# A nanobody against DNA phosphorothioation-associated protein 4

The target, from Cyanobacteriota, possibly one domain of the protein: MAFKNFRMRRDAENWFSHIQDQKPIRTKFDLYYFCLMVGLATGRKSEPAKRCPEFTDFTDNFVSEYRPYQRLIIGLLIRAELSRLGVSVMEKDEVRKIFVDLVNPQNPTNLTDMGMDRLNEYSSGGYDYLAEKLDSKPYHVEEFLRTYAKLLRGAIEQNSDW

The starting nanobody: QVQLQESGGGLVQAGGSLRLSCTTSGFNVNNYAISWFRQAPGEEREFVGRIKPSSGSTYYADSVKGRFTISRDNAKNTFYLQMNSLKTEDTAVYYCAAKDRTSSLRYWGQGTQVTVSS

Modelled complex:
């Protein structure tokens, strides 16, 4: 059975086109990850194919640089979904239901098909957020990373309950 | 003992406005984060927005940002959801919820129906 792929919109790829080959950026997964973290932090979610009919299914598993962070990424996905649905960590049956929907240890990613779809939706929403917040596509990786770090910190603080 | 009661729902035409109220009792509002959620028939419950207890800072779901505003009236122990430029997609039961800082438990109101006609 084929596993669902990590999916990146063509417009997102084009938006990163000037920095994608500048160190420390190495792979398309790095670009996906920038979008994903912002999406998870803001709760922004969108259907990639509906936002951009052209897209790339670029890998079916976490790339080697990100495999040590697989559990962290899944944990952040679960937290984003609990927040979206208004589920408290104390509602054990509801938390278990969400976990079963999104996580499958038998798959190489440890995600179900729904879990992968949701991850791609958060990455897509994260790109939407980046494109909204920056005046233009980035041209210099160092400037982008400084701006990105400020945006991500702000999004995390904004999404805090307290 | 914690109680929340929503009111102000009803039928409104697309493009119209409504203000929902959430009257609270049985807690110190400074110890609780107040959020609004909504649920349309056959759909998952959806976060709408939140107001932080100490700073009063607000945060909104992307689908309502720029159209909805949360505020509070400390004298009345009441929180408001002002909904402007309403769309048929906004049709749902709206709930206010209070999240306890220490236990992470949420307390829910009974909900108020909002119906947006085209």
């Amino acid at each position: 059975m084929a596993f669902k792929n990590f999916r990146m919109r063509r417009d997102a790829e084009n938006w990163f086109s000037h920095i994608q080959d500048q160190k420390p950026i190495r792979t398309k997964f790095d670009l996906y990850y920038f979008c994903l973290m912002v999406g998870l932090a803001t709760g922004r979610k969108s259907e990639p194919a509906k936002r951009c009919p052209e897209f790339t299914d670029f890998t079916d598993n976490f790339v080697s640089e990100y495999r040590p962070y697989q559990r962290l990424i899944i944990g952040l996905l679960i937290r984003a979904e609990l927040s979206r649905l208004g589920v408290s960590v104390m509602e054990k049956d509801e938390v278990r239901k969400i976990f079963v929907d999104l996580v499958n240890p038998q798959n190489p990613t440890n995600l179900t098909d729904m879990g992968m779809d949701r991850l791609n939706e958060y990455s897509s929403g994260g790109y939407d957020y980046l494109a909204e917040k920056l005046d233009s596509k980035p041209y210099h990786v160092e400037e982008f990373l400084r701006t990105y770090a400020k945006l991500l910190r702000g999004a995390i603080e904004q999404n805090s309950d307290w | 003992q914690v109680q929340l009661q929503e009111s102000g729902g009803g039928l409104v035409q697309a493009g119209g406005s409504l203000r929902l109220s959430c009257t609270t009792s049985g807690f110190n509002v400074n110890n609780y984060a107040i959020s609004w959620f909504r649920q349309a028939p056959g759909e998952e419950r959806e976060f709408v927005g939140r107001i932080k207890p100490s700073s009063g800072s607000t945060y909104y779901a992307d689908s309502v940002k720029g159209r909805f505003t949360i505020s509070r009236d400390n004298a009345k122990n009441t929180f408001y959801l002002q909904m402007n430029s309403l769309k048929t997609e906004d049709t749902a039961v709206y709930y206010c919820a209070a999240k306890d800082r220490t236990s992470s438990l949420r307390y829910w109101g009974q909900g108020t129906q909002v119906t947006v006609s085209s």

The site has two main parts: target residues 83 to 90 and 157 to 162, each running from a helix into a loop. The binder meets them with its framework and its three variable loops, CDR1 to CDR3. Numbering is sequential along each chain. All structures and binding effects here are computed, and would need confirming by experiment.

## Around the target's last residues

Binder K52 hydrogen-bonds to the backbone of target E157 and rests against D161 and W162, while binder D100 only grazes W162. Do K to N at position 52 and D to W at position 100 make the binder stickier? No, it is predicted to be less sticky, and we keep the start. No reliable pose emerges to show which change is responsible.

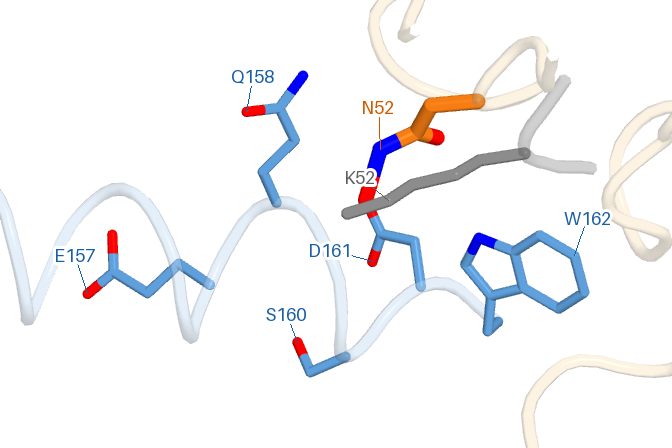
K to N at position 52, old side chain gray and new orange, with target E157, D161 and W162 in blue. Here and below, any dashes link polar atoms that lie close in one sampled model; a bond that most other predictions lack is treated as absent in the text.

In CDR3, K99 forms a salt bridge with target D161. Does K to L at position 99 lose or gain affinity? It gains a great deal of predicted affinity and becomes the working design. Leucine lies against D161 and W162, suggesting that nonpolar contact here can outweigh a salt bridge, whose charges must shed water to pair.

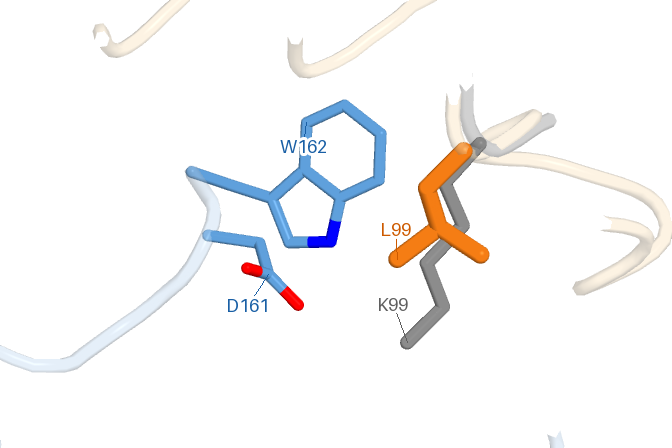
K to L at position 99, beside target D161 and W162.

## CDR3 and CDR2 across the site

Binder L105 leans on target M90. After L to M at position 105, does the binder attach better? No, it is expected to attach about as before, so leucine stays. Methionine also touches M90, and either greasy side chain seems to serve.

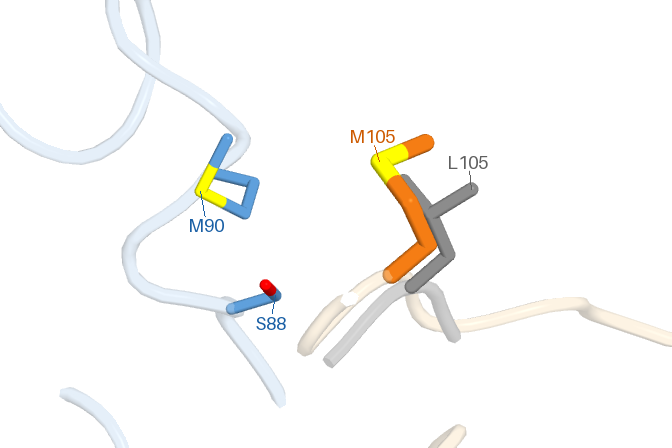
L to M at position 105, near target S88 and M90.

Binder R101 lies against target W162, and binder R106 hydrogen-bonds to the backbone of target G86. Is R to N at position 101, with R to K at position 106, an upgrade? No, it is a large predicted downgrade, and we drop both. The candidate cannot be placed with confidence, leaving the loss unexplained.

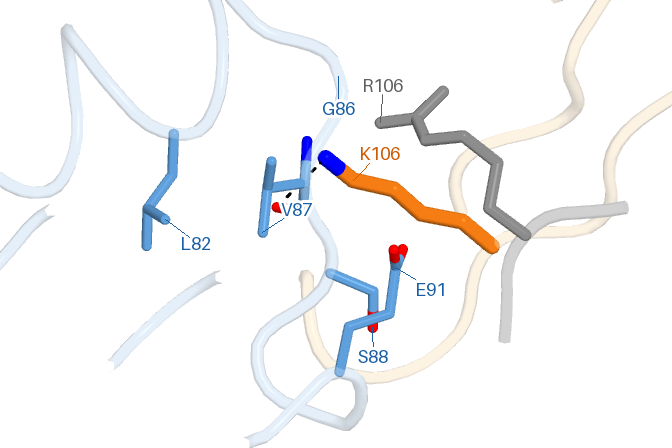
R to K at position 106, near target G86, V87 and S88.

In CDR2, Y59 hydrogen-bonds to the backbone of target T42 and touches Q158 and N159. How does binding shift with Y to R at position 59, plus R to Y at position 106, the partner of target G86? Computed binding shifts sharply downward, and neither change is kept.

R59 hydrogen-bonds to target T42 and N159, and Y106 covers target G86 and V87. Elsewhere, binder A33 and P53 lose contact with W162. That loosening may be the cost, though this candidate cannot assign it to either change.

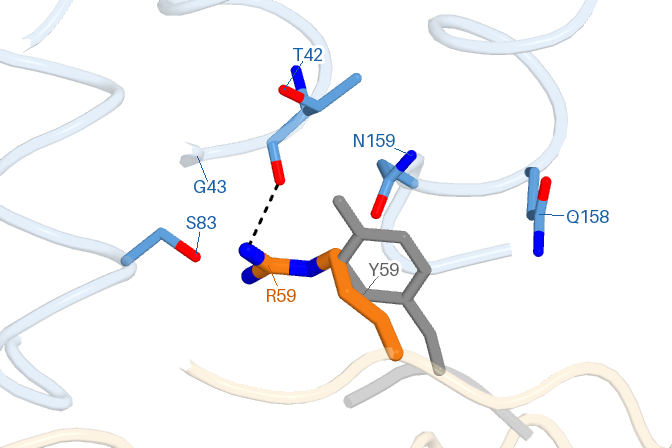
Y to R at position 59, among target T42, Q158 and N159.

Now take the same Y59 together with binder S104, which makes a backbone hydrogen bond with target S88. Do Y to N at position 59 and S to L at position 104 enhance affinity? Yes, predicted affinity is enhanced, and both join the working design.

N59 gives up target T42 but hydrogen-bonds to N159, while L104 keeps the backbone bond. A compact amide may suit the neighborhood of N159, but the two changes share the credit.

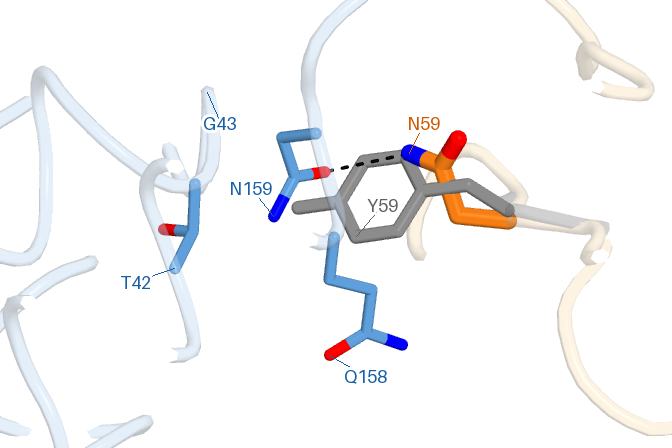
Y to N at position 59, among target T42, Q158 and N159.

## CDR1 and CDR3 near D161 and W162

Binder Y32 brushes target W162, against which R101 rests. Do Y to H at position 32 and R to F at position 101 make the binder stickier? No, it is modelled as far less sticky, and we discard both. Without a trustworthy pose, we cannot say whether the new rings meet the tryptophan at all.

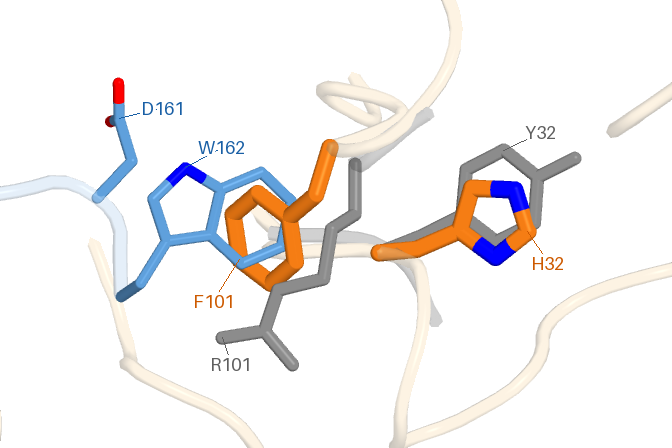
R to F at position 101 and Y to H at position 32, overlaid on the earlier pose near target D161 and W162.

Binder A33 nestles against target D161 and W162, while R106 bonds to the target's G86 backbone. Does affinity rise or fall with A to Y at position 33 and R to N at position 106? It falls steeply in the prediction, so the working design stands. The pose is uncertain. Tyrosine may crowd alanine's space, but shortening residue 106 could also matter.

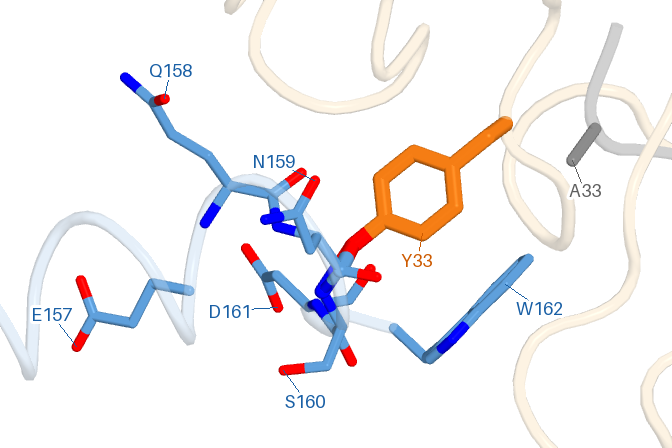
A to Y at position 33, beside target residues E157 to W162.

Binder L99 touches target D161 and W162. After L to K at position 99, does the binder attach better? No, it is predicted to attach far less well, and leucine stays. The salt bridge to D161 returns, but binder A33 loses contact with W162. Again, the charge pair seems a poor trade for leucine's packing.

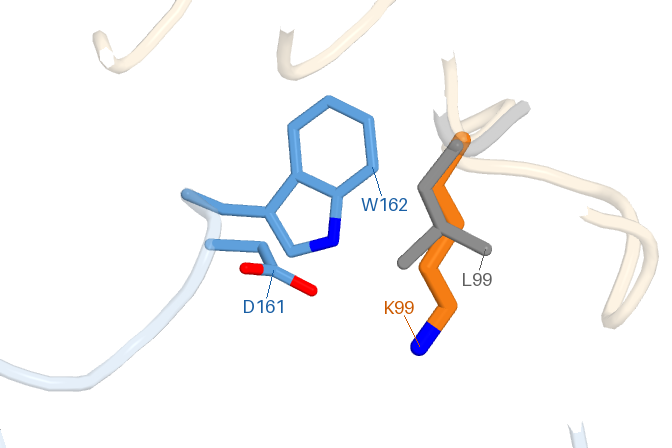
L to K at position 99, beside target D161 and W162.

## Along CDR3

Consider L99 again, against D161 and W162, along with binder S103, which scarcely reaches target M90. Are L to G at position 99 and S to R at position 103 an upgrade? No, they are a large computed downgrade, and both are dropped. No dependable pose results. Glycine removes the packing side chain and may loosen the loop, though the arginine could contribute too.

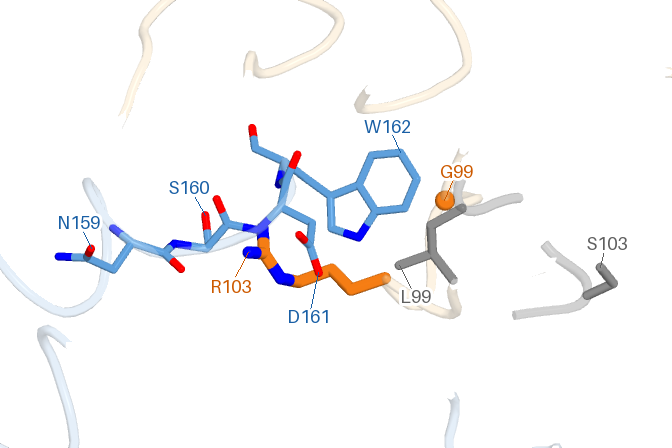
S to R at position 103 and L to G at position 99, overlaid on the earlier pose near target N159 to W162.

The working design still has L99 against target D161 and W162, and R106 bonded to target G86. How does binding shift with L to K at position 99 and R to Y at position 106? Predicted binding shifts upward, and we carry both forward.

K99 pairs with D161 and also touches W162, while Y106 lies along target G86, V87 and S88. Because the same lysine alone scores much worse, the comparison credits tyrosine, whose flat ring plausibly covers this loop better than arginine does. It also casts suspicion on R59 in the earlier candidate carrying Y106, although other positions differ there.

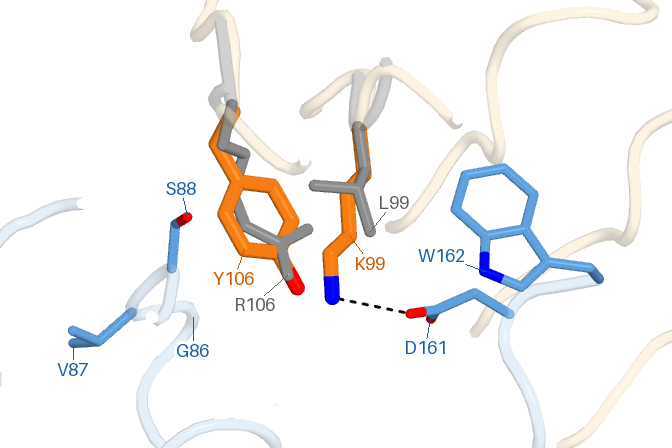
R to Y at position 106 and L to K at position 99, with target G86, V87, S88, D161 and W162.

Binder K99 now engages both D161 and W162. Does K to Y at position 99 enhance affinity? No, expected affinity is greatly diminished, and lysine stays. Tyrosine touches D161 but offers neither the salt bridge nor the W162 contact, and binder R50 loses its bond to the target's S160 backbone. Since leucine does well without a charge, the ring's shape is a likely problem.

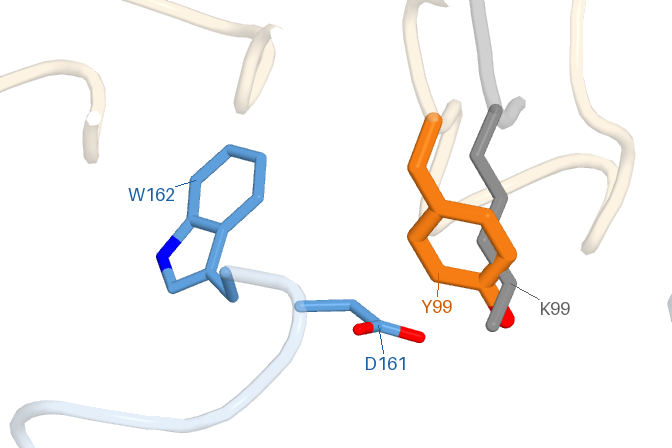
K to Y at position 99, beside target D161 and W162.

## The rim around W162

Binder D100 makes only glancing contact with target W162. Does D to V at position 100 make the binder stickier? No, the prediction is far less sticky, so we keep aspartate. No convincing pose emerges, and contacts do not explain the loss. Perhaps aspartate helps hold CDR3 in shape.

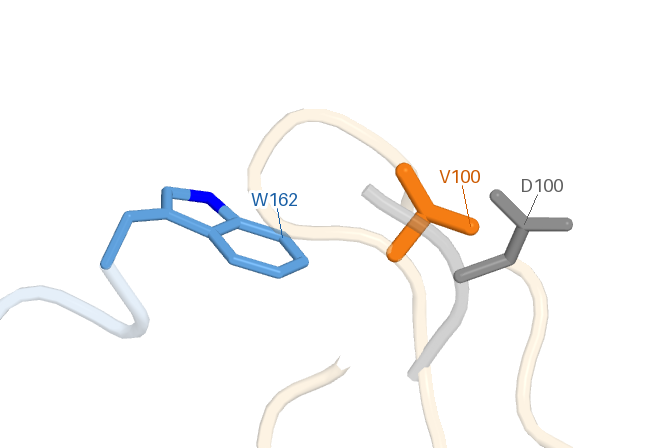
D to V at position 100, overlaid on the earlier pose near target W162.

Binder A33 touches target D161 and W162, and R101 also meets W162. Do A to H at position 33 and R to V at position 101 lose or gain affinity? They lose much predicted affinity, and neither is kept. The candidate's placement is unreliable, so crowding at 33 and loss of arginine's reach both remain possible causes.

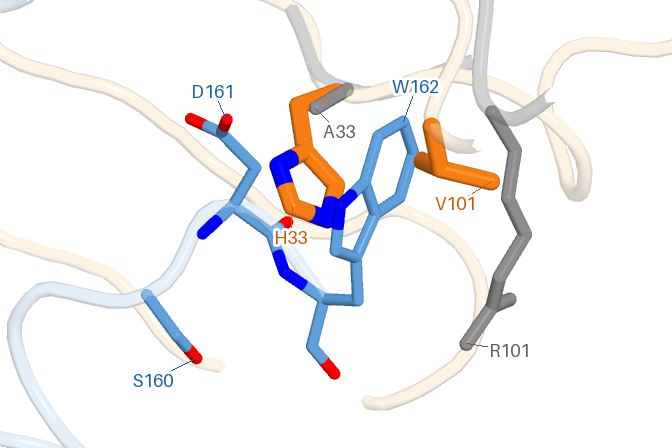
A to H at position 33 and R to V at position 101, overlaid on the earlier pose near target S160, D161 and W162.

In CDR1, N31 just skims target W162, the ring that R101 rests on. After N to V at position 31 and R to V at position 101, does the binder attach better? No, it is modelled to attach far less well, and the working design stands.

V31 makes no lasting contact. V101 still touches W162, but binder A33 and K99 no longer do. Arginine's length and charge may help position that ring, though its role is not isolated.

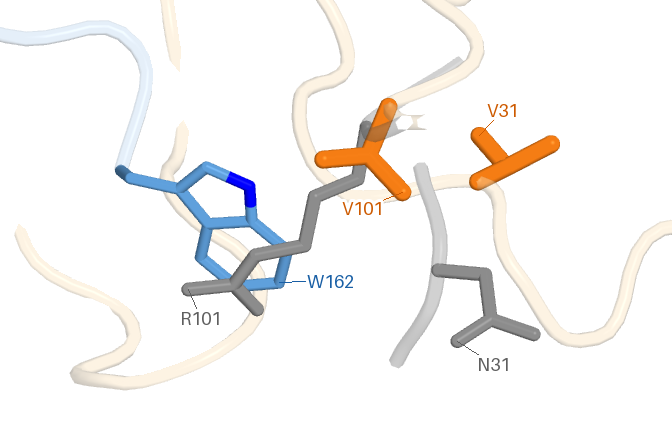
R to V at position 101 and N to V at position 31, near target W162.

## The whole interface

The best design overall: QVQLQESGGGLVQAGGSLRLSCTTSGFNVNNYAISWFRQAPGEEREFVGRIKPSSGSTNYADSVKGRFTISRDNAKNTFYLQMNSLKTEDTAVYYCAAKDRTSLLYYWGQGTQVTVSS

It differs from the start by Y to N at position 59, S to L at position 104 and R to Y at position 106. It is predicted to bind far better, with a confidently modelled interface.

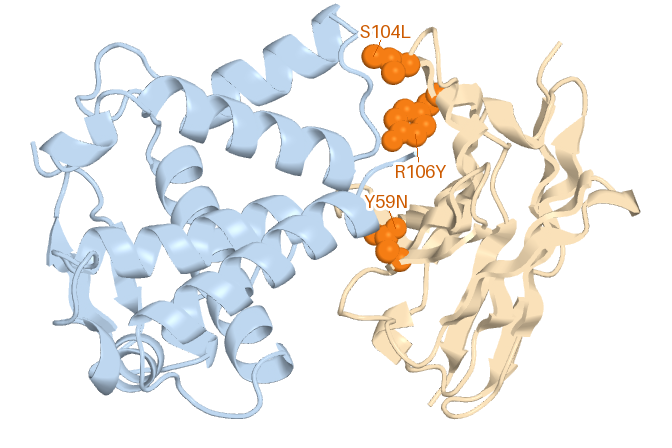
The final complex, target pale blue and binder pale orange, with side chains that differ from the start as orange spheres.

What, then, does this target want? Along its G86 to M90 loop, the predictions favor tyrosine at binder position 106 and accept leucine or methionine at 105. They favor N59, facing target N159, and L104 as a pair. The framework supplies contacts that no candidate tests, including F37 against target L85 and salt bridges from E44 and D62 to target R84 and R44.

Around target D161 and W162, the predictions favor a side chain at 99 that can reach both. Leucine beats lysine alongside R106, and lysine beats tyrosine alongside Y106. They also favor keeping small A33 and long, positive R101, although those are only changed in pairs. Avoid tyrosine at 99 and valine at 100, and be wary of bulk at 33, arginine at 59 and glycine at 99. As D100 shows, even a residue that hardly meets the target can matter greatly to predicted binding.